# Recognition of an ArnR1-like winged helix protein by a nanobody

A phenylalanine near the N terminus of the target, an ArnR1-like winged helix-turn-helix domain-containing protein from Nitrosopumilales, offered its ring to a cluster of nanobody side chains. All structures and binding outcomes described here were computed, and none was measured.

Target sequence: MKFVGSFMAKAQYRSKMAQMHEILAIISYEGQYGTNVSNIAHKANLSHHTVIESCKQLVESGLVEQHVDKRNRIFQMTDKGRMFFKEMDRFQNLVCSLNLKY

Starting nanobody sequence: QVQLVESGGGLVQAGGSLRLSCTASGYVAGIVIMAWYRQAPGKERELVAAINAVGLTEYADSVKGRFTISRDNTKNTVSLQMDSLKPEDTAVYYCNAIRKFLYRQTIENFWGQGTQVTVSS

Backbone model:
Amino acid sequence: MKFVGSFMAKAQYRSKMAQMHEILAIISYEGQYGTNVSNIAHKANLSHHTVIESCKQLVESGLVEQHVDKRNRIFQMTDKGRMFFKEMDRFQNLVCSLNLKY
Amino acid sequence: QVQLVESGGGLVQAGGSLRLSCTASGYVAGIVIMAWYRQAPGKERELVAAINAVGLTEYADSVKGRFTISRDNTKNTVSLQMDSLKPEDTAVYYCNAIRKFLYRQTIENFWGQGTQVTVSS
């Protein structure tokens, strides 16, 4: 079976978990400097409204924290968030490799 | 955004063995496939072996039974054990990683700089 070629041809359906995975991946990658709503929205191809709602939920859950830096609202991963994201990334990669609709 | 660092290439006599290793660093979220390709002078780059996140593997017919791909997802490392090497295996070997996020449909490929494998007769 040539899963490399098949993998490239398939379309994926949206899910809130897959959306959260990409948002957290962006926040995790930005590291100690963090990132803002506009950068997340751009990189994830999401509306500002959706990103704001997601970040609010992530802050309330303790996975992300927010700070004001140079008049920007900056989001950074917490230690709890880093632990959670590691498991989320592993799970999403397994789902993708099994070609499961989600 | 993803850096791939290869090691383990070199010169070996026919019948010998080499082990290639490649580690991904940087923005490594969503890496679902890691693979080895090779390119000999005057030939097109070809897939040698690939492995996905659940451990499913694929091999070129020319290397089946001689090469073994393995992956450590916690360290983002892929290895290629090459046994019973032949002069025909002489090529530059490239590490490849494929990222796919389930939400977006974009697929990203990342390539290493390549490592030379030379098998003398």

Numbering is sequential along each chain and follows no antibody scheme. The phenylalanine, target F3, lay against CDR1 and CDR2. Both loops also met the target helix bearing N93 to L98, while CDR3 reached the helix around target E22.

## Trial 1: G30A

With G30A in CDR1, predicted affinity rose, and the variant became the incumbent, the best design so far. The backbone hydrogen bond to target D89 persisted, and no new contact explained the gain. Alanine may have helped by restricting the loop's flexibility.

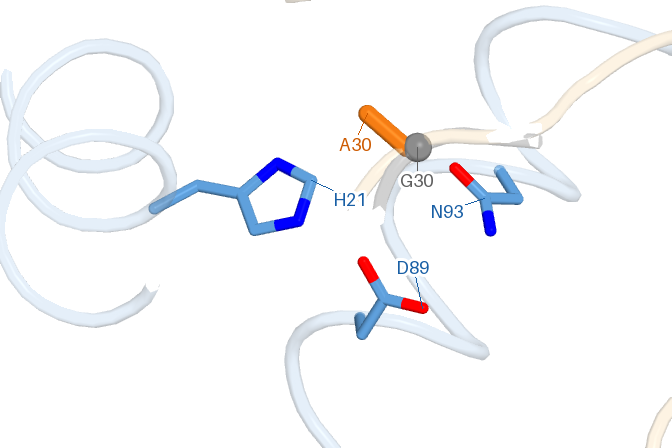
G30A, with the old residue gray, the new one orange, and target H21, D89 and N93 blue. Each close-up shows one of several predicted models, with close polar atoms joined by dashes; only those that persist from model to model count as bonds in the text.

## Trial 2: A53G, V54F and Y103H

When A53G and V54F in CDR2 joined Y103H in CDR3, the nanobody was predicted to be a tighter partner, and all three were carried forward. G53 gave up packing on target N93 and a backbone hydrogen bond to S97. F54 set a larger hydrophobic surface against target L94, S97 and L98. H103 kept tyrosine's packing and its hydrogen bonds to target Q12 and E22, but lost those to Y13 and A44. Elsewhere, binder Y27 reached target I26, and the binder's I31 backbone bonded to target N93. No single substitution could be credited.

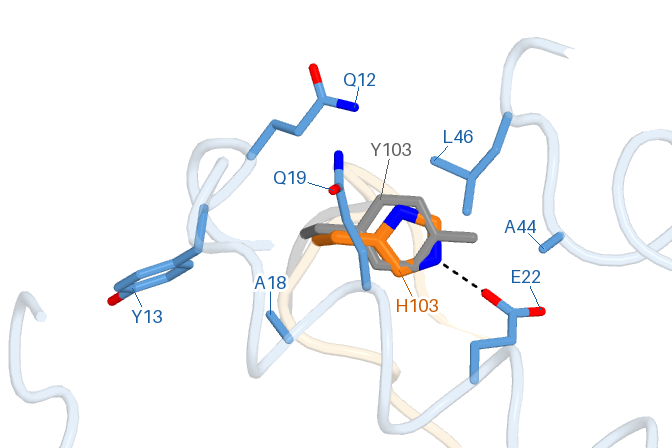
Y103H among target Q12, Y13, A18, Q19, E22, A44 and L46.

## Trial 3: E58W, F101R and Q105S

With E58W, F101R and Q105S introduced, computed affinity fell steeply. No reliable pose emerged, so the new contacts were unknown. In the incumbent, E58 had met the target's N terminus, Q105 had touched target Q12, and F101 had covered target H21, E22 and A25. Exchanging that ring for a flexible cation was one possible cause.

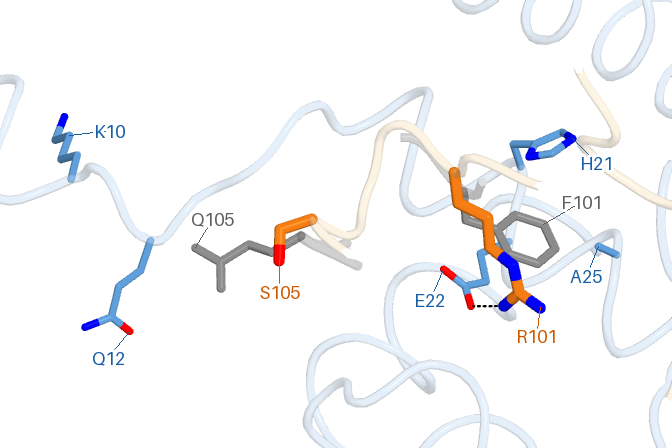
F101R and Q105S near target Q12, H21, E22 and A25.

## Trial 4: F101K, H103T and Q105D

The CDR3 combination F101K, H103T and Q105D was predicted to make a far worse binder. The nanobody could not be placed with confidence. A cation again replaced the ring at binder position 101, while threonine was probably too short to reproduce histidine's packing and its bond to target E22.

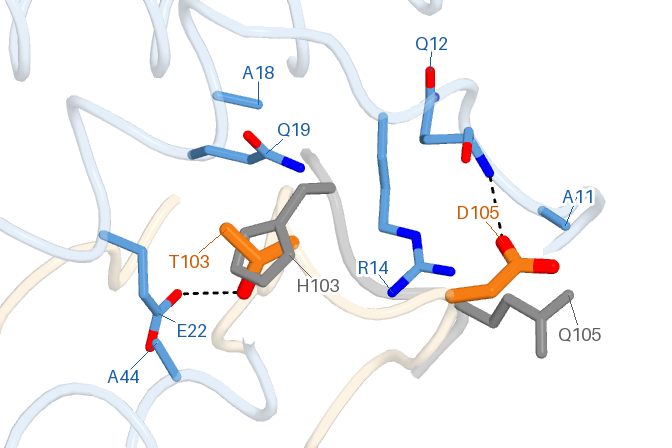
H103T and Q105D near target Q12, A18, Q19 and E22.

## Trial 5: V28I and H103Y

With V28I and H103Y, predicted affinity fell. Neither residue at CDR1 position 28 made lasting contact with the target. The restored tyrosine lacked histidine's packing and hydrogen bond with target E22, and binder R104 left target A44. Histidine seemed the better fit, although tyrosine had bonded to E22 in an earlier design and V28I could have contributed.

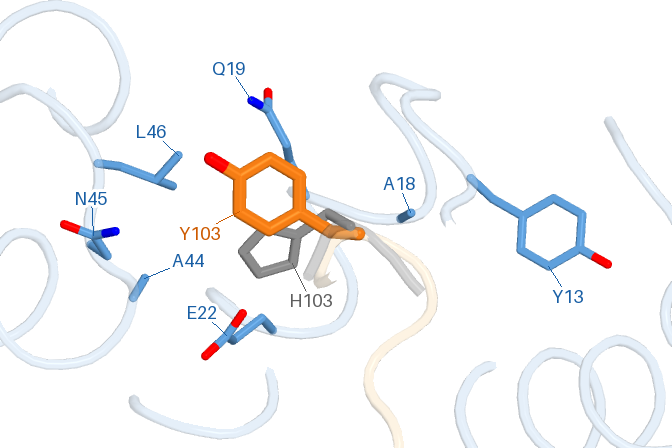
H103Y among target A18, Q19, E22, A44 and L46.

## Trial 6: F54V, K100L and H103Y

Once F54V, K100L and H103Y were built in, the nanobody was expected to be a much looser partner. V54 retained target L94 but lost S97 and L98. Y103 hydrogen-bonded to target Q19 in place of E22. Binder L100 kept lysine's packing against target F7 and C96 and added a backbone bond to Q92. The losses at positions 54 and 103 plausibly outweighed the gains, though neighbouring contacts also rearranged.

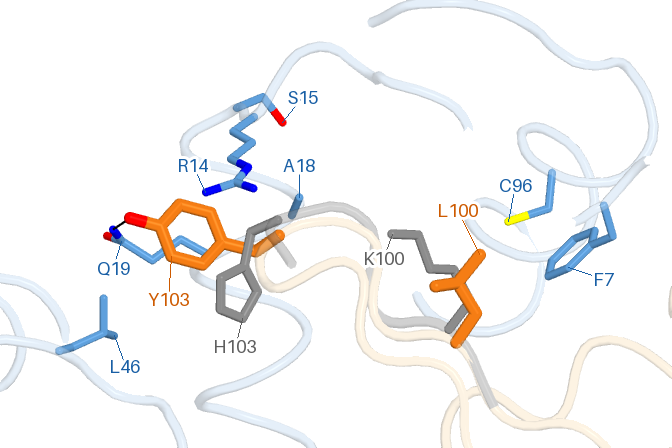
H103Y and K100L with target F7, R14, A18, Q19, L46 and C96.

## Trial 7: F54N, E58K and H103F

With F54N, E58K and H103F introduced, modelled affinity dropped sharply, and no dependable complex was obtained. Asparagine was probably a poor match for target L94 and L98, lysine reversed a charge beside target K2, and phenylalanine had no side-chain donor for target E22. Any of these could have mattered.

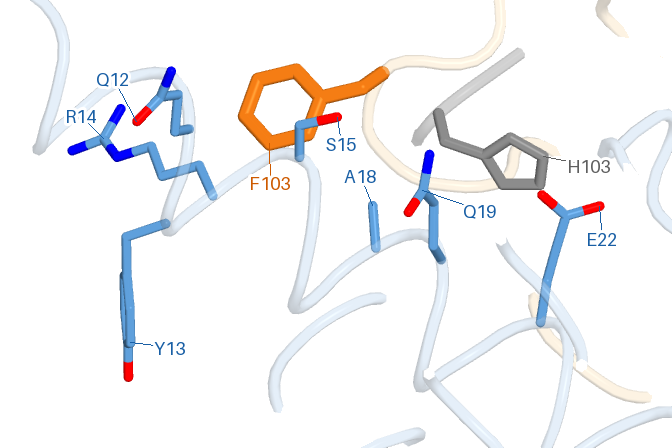
H103F near target Q12, A18, Q19 and E22.

## Trial 8: T106I

T106I in CDR3 was predicted to be roughly neutral, and the incumbent stayed. Threonine had only grazed target A9, and isoleucine found no consistent partner, so its added hydrophobic surface apparently went unused. Binder Y27 lost contact with target I26 at no evident cost.

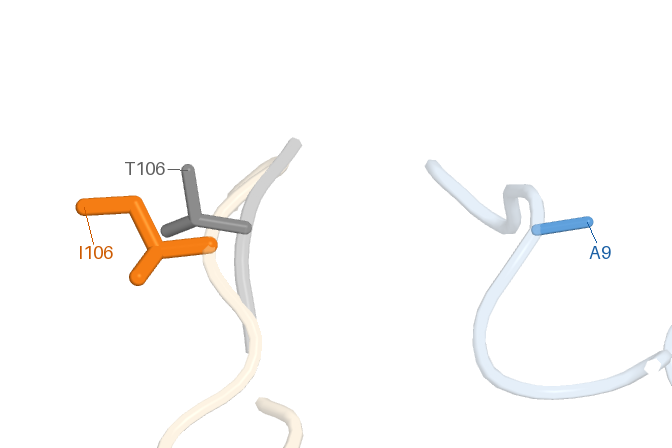
T106I beside target A9.

## Trial 9: E58T

With E58T in CDR2, predicted affinity stayed about where it was, and glutamate was retained. Threonine lost the packing on target K2, F3 and V4 and the bond to the V4 backbone. CDR1 also shed contacts with target F3 and F7, while the binder's G53 backbone bonded to target S97. The glutamate thus appeared dispensable despite its contacts.

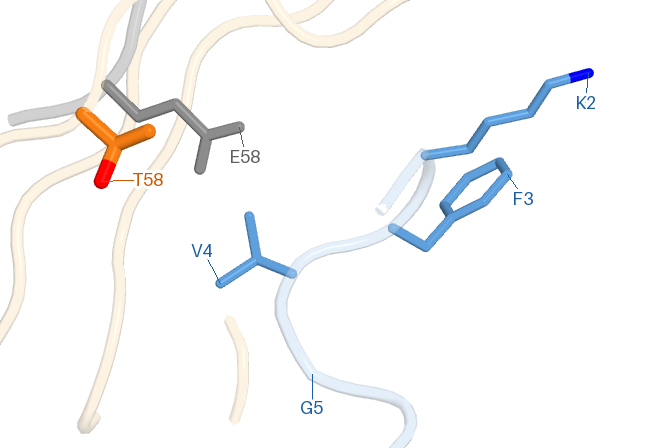
E58T beside target K2, F3, V4 and G5.

## Trial 10: A30R and L102M

Carrying A30R and L102M, the nanobody was predicted to be a far looser partner, and its placement became uncertain. Binder L102 had paired its backbone with target Y13 while nestling against Y13, V95 and C96. Methionine may have fitted that spot poorly, or bulky arginine may have disturbed CDR1 despite the nearby acidic target D89.

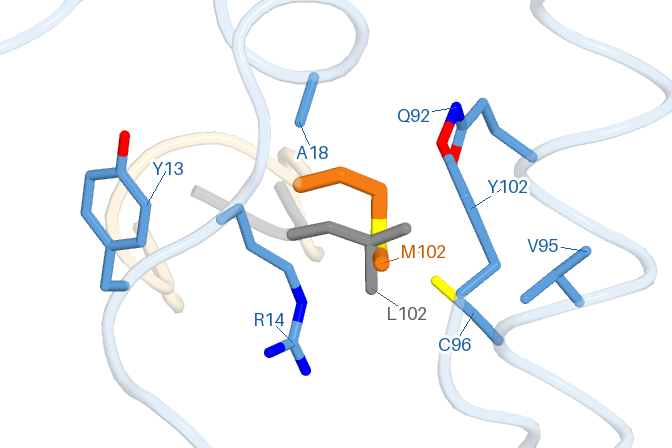
L102M near target Y13, Q92, V95 and C96.

## Trial 11: F54L

With F54L introduced, computed affinity held about steady, leaving the incumbent in place. Leucine covered target L94, S97 and L98 as phenylalanine had, suggesting that this patch suited hydrophobic bulk without requiring a ring. Binder G53 gained a backbone bond to target S97 as binder I31 lost its bond to target N93.

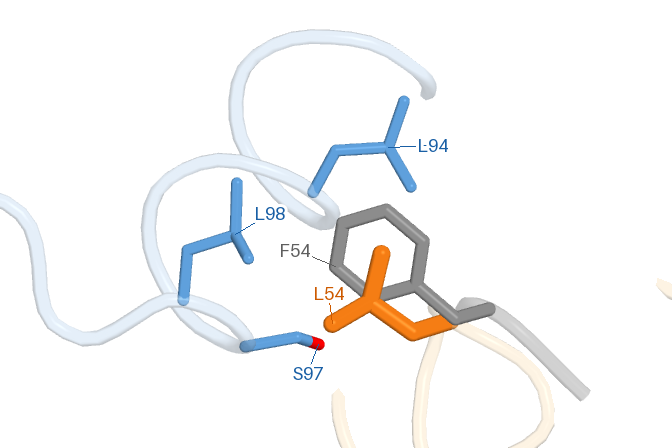
F54L against target L94, S97 and L98.

## Trial 12: G53N

G53N was probably a neutral change for predicted binding and was not kept. Asparagine only brushed target N93, L94 and S97, forming no hydrogen bond. New contacts from binder L47 and E58 to the target's N terminus may have offset the lost bond between binder I31 and target N93.

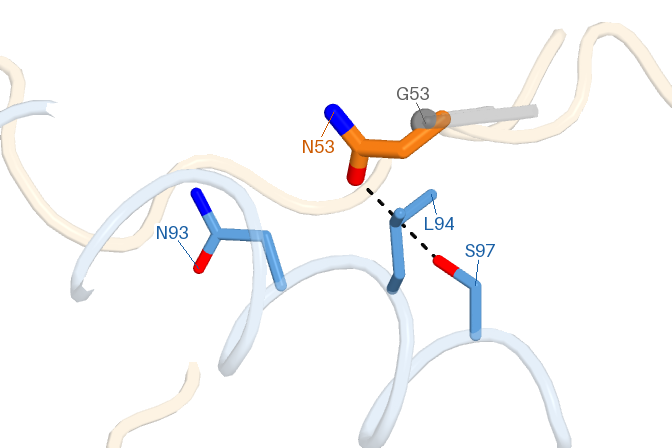
G53N beside target N93, L94 and S97.

## Trial 13: G53A and L56S

With G53A and L56S in CDR2, predicted affinity rose, and both entered the incumbent. The restored alanine rested on target N93 and L94, where glycine had made little contact, although binder I31 lost its bond to N93. Serine, like leucine, scarcely reached target F3. The methyl packing may have helped, as may removing an underused hydrophobic side chain, but the effects were not separated.

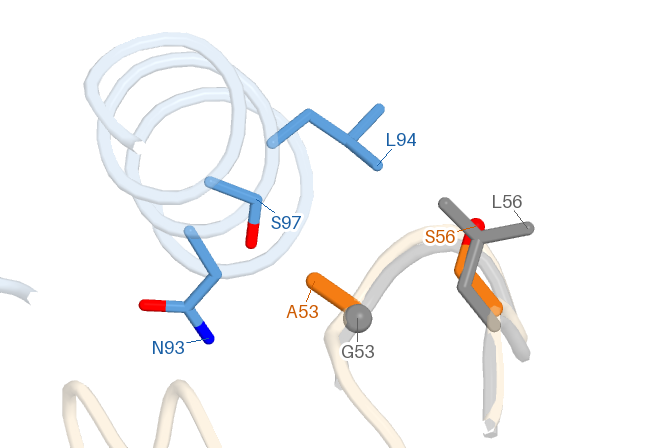
G53A and L56S with target N93, L94 and S97.

## Trial 14: A53Q and S56T

When A53Q and S56T were built in, the nanobody was expected to be a looser partner. Glutamine kept contact with target N93 but lost L94, while threonine remained at the fringe of target F3. This suggested that a compact residue suited position 53, without excluding an effect of S56T.

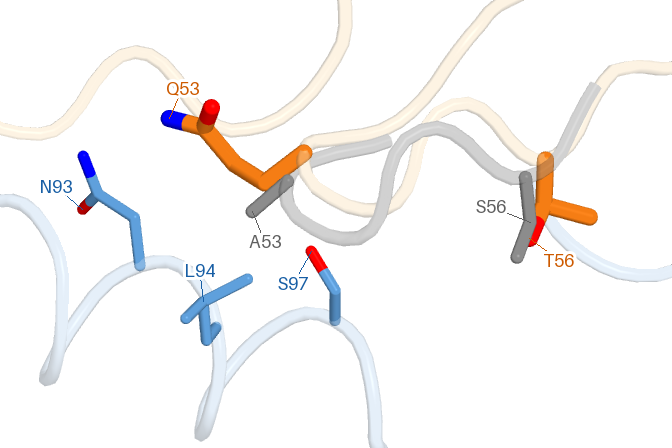
A53Q and S56T with target N93, L94 and S97.

## Trial 15: I51Y, L102F and Q105F

With I51Y, L102F and Q105F introduced, modelled affinity fell steeply, and the nanobody shifted on the target. Binder F102 kept target V95 and C96 and reached S15 and A18, but lost the backbone pairing with Y13. F105 lost glutamine's hydrogen bond to target Q12, and Y51 in CDR2 found no stable contact. Binder I33, A50 and E58 all left target F3, suggesting that the added bulk did not fit the earlier pose.

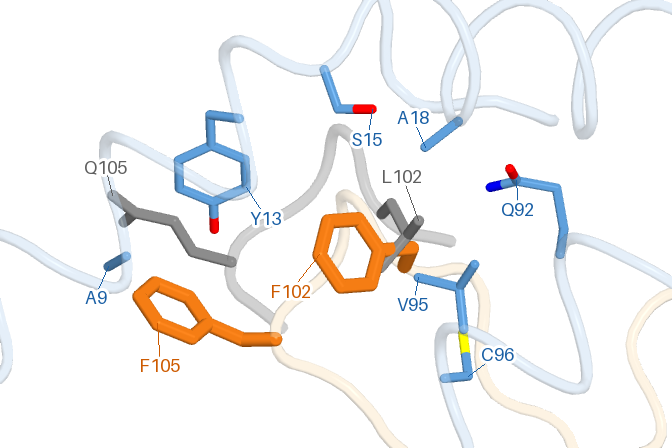
L102F and Q105F with target Y13, S15, A18, V95 and C96.

## Trial 16: I31T and I107Y

I31T with I107Y was predicted to make a far worse binder, for which no trustworthy pose was found. In CDR1, I31 had only skimmed target N93, while I107 in CDR3 had leaned on target M8. These modest contacts did not explain so large a loss, though either isoleucine might have supported its loop's shape.

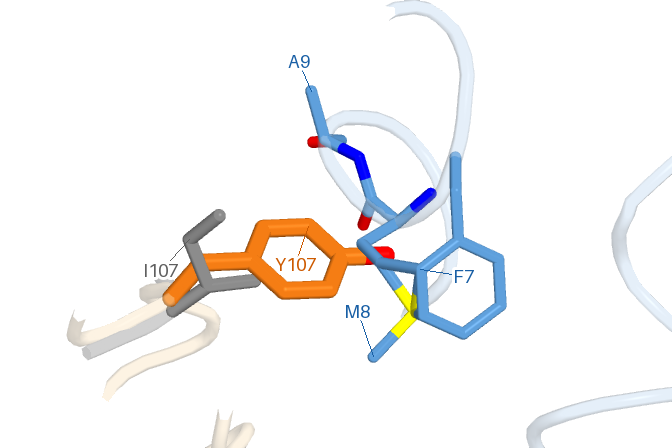
I107Y laid onto the earlier design's pose, beside target F7, M8 and A9.

## Trial 17: N52F and I107F

With N52F and I107F, predicted affinity fell, and the incumbent stood. F107 still met target M8, and F52 in CDR2 added target F7 to asparagine's partners, F3 and S97. However, binder I33 and A50 lost target F3, and binder A53 lost target L94. The ring at position 52 may have displaced its neighbours.

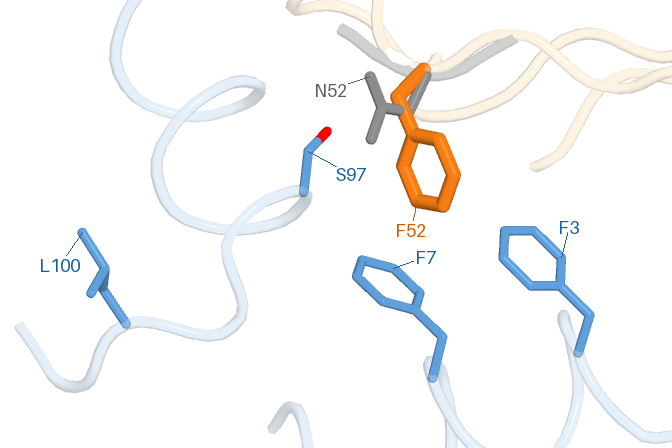
N52F among target F3, F7, S97 and L100.

## The resulting design

The best design came from trial 13 and was predicted to bind far better than the start, with a confidently modelled interface. It carried G30A, V54F, L56S and Y103H, position 53 having returned to alanine.

Final nanobody sequence: QVQLVESGGGLVQAGGSLRLSCTASGYVAAIVIMAWYRQAPGKERELVAAINAFGSTEYADSVKGRFTISRDNTKNTVSLQMDSLKPEDTAVYYCNAIRKFLHRQTIENFWGQGTQVTVSS

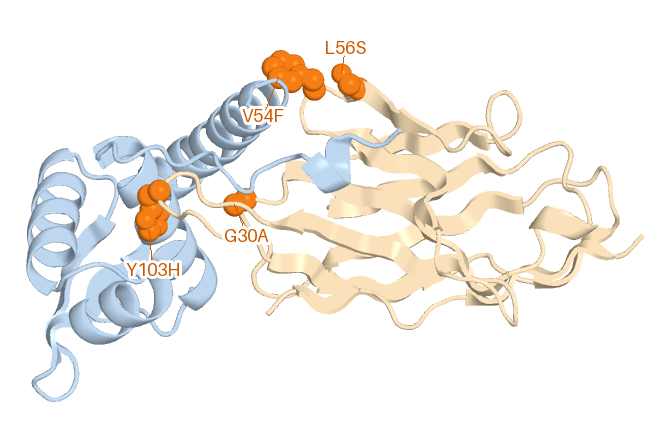
The whole final complex, with the target pale blue, the binder pale orange, and side chains differing from the start as orange spheres.

## What the predictions favored

In CDR3, the predictions favored an aromatic F101 over target H21, E22 and A25, and an aliphatic L102 bridging target Y13, V95 and C96. Polar partners accompanied them: H103 hydrogen-bonded to target E22, R104 formed a salt bridge with it, and Q105 bonded to target Q12.

Along the target helix from D89 to L98, they favored alanine at binder positions 30 and 53 and a sizeable hydrophobe, phenylalanine or leucine, at 54. Binder I33, A50 and N52 cradled target F3, while positions 56, 58 and 106 each tolerated some change.

They disfavored combinations that put a cation at binder position 101, replaced L102 or H103, or added aromatic bulk at 51, 52, 105 or 107. Those warnings came from grouped substitutions, and only G30A improved predicted binding in isolation.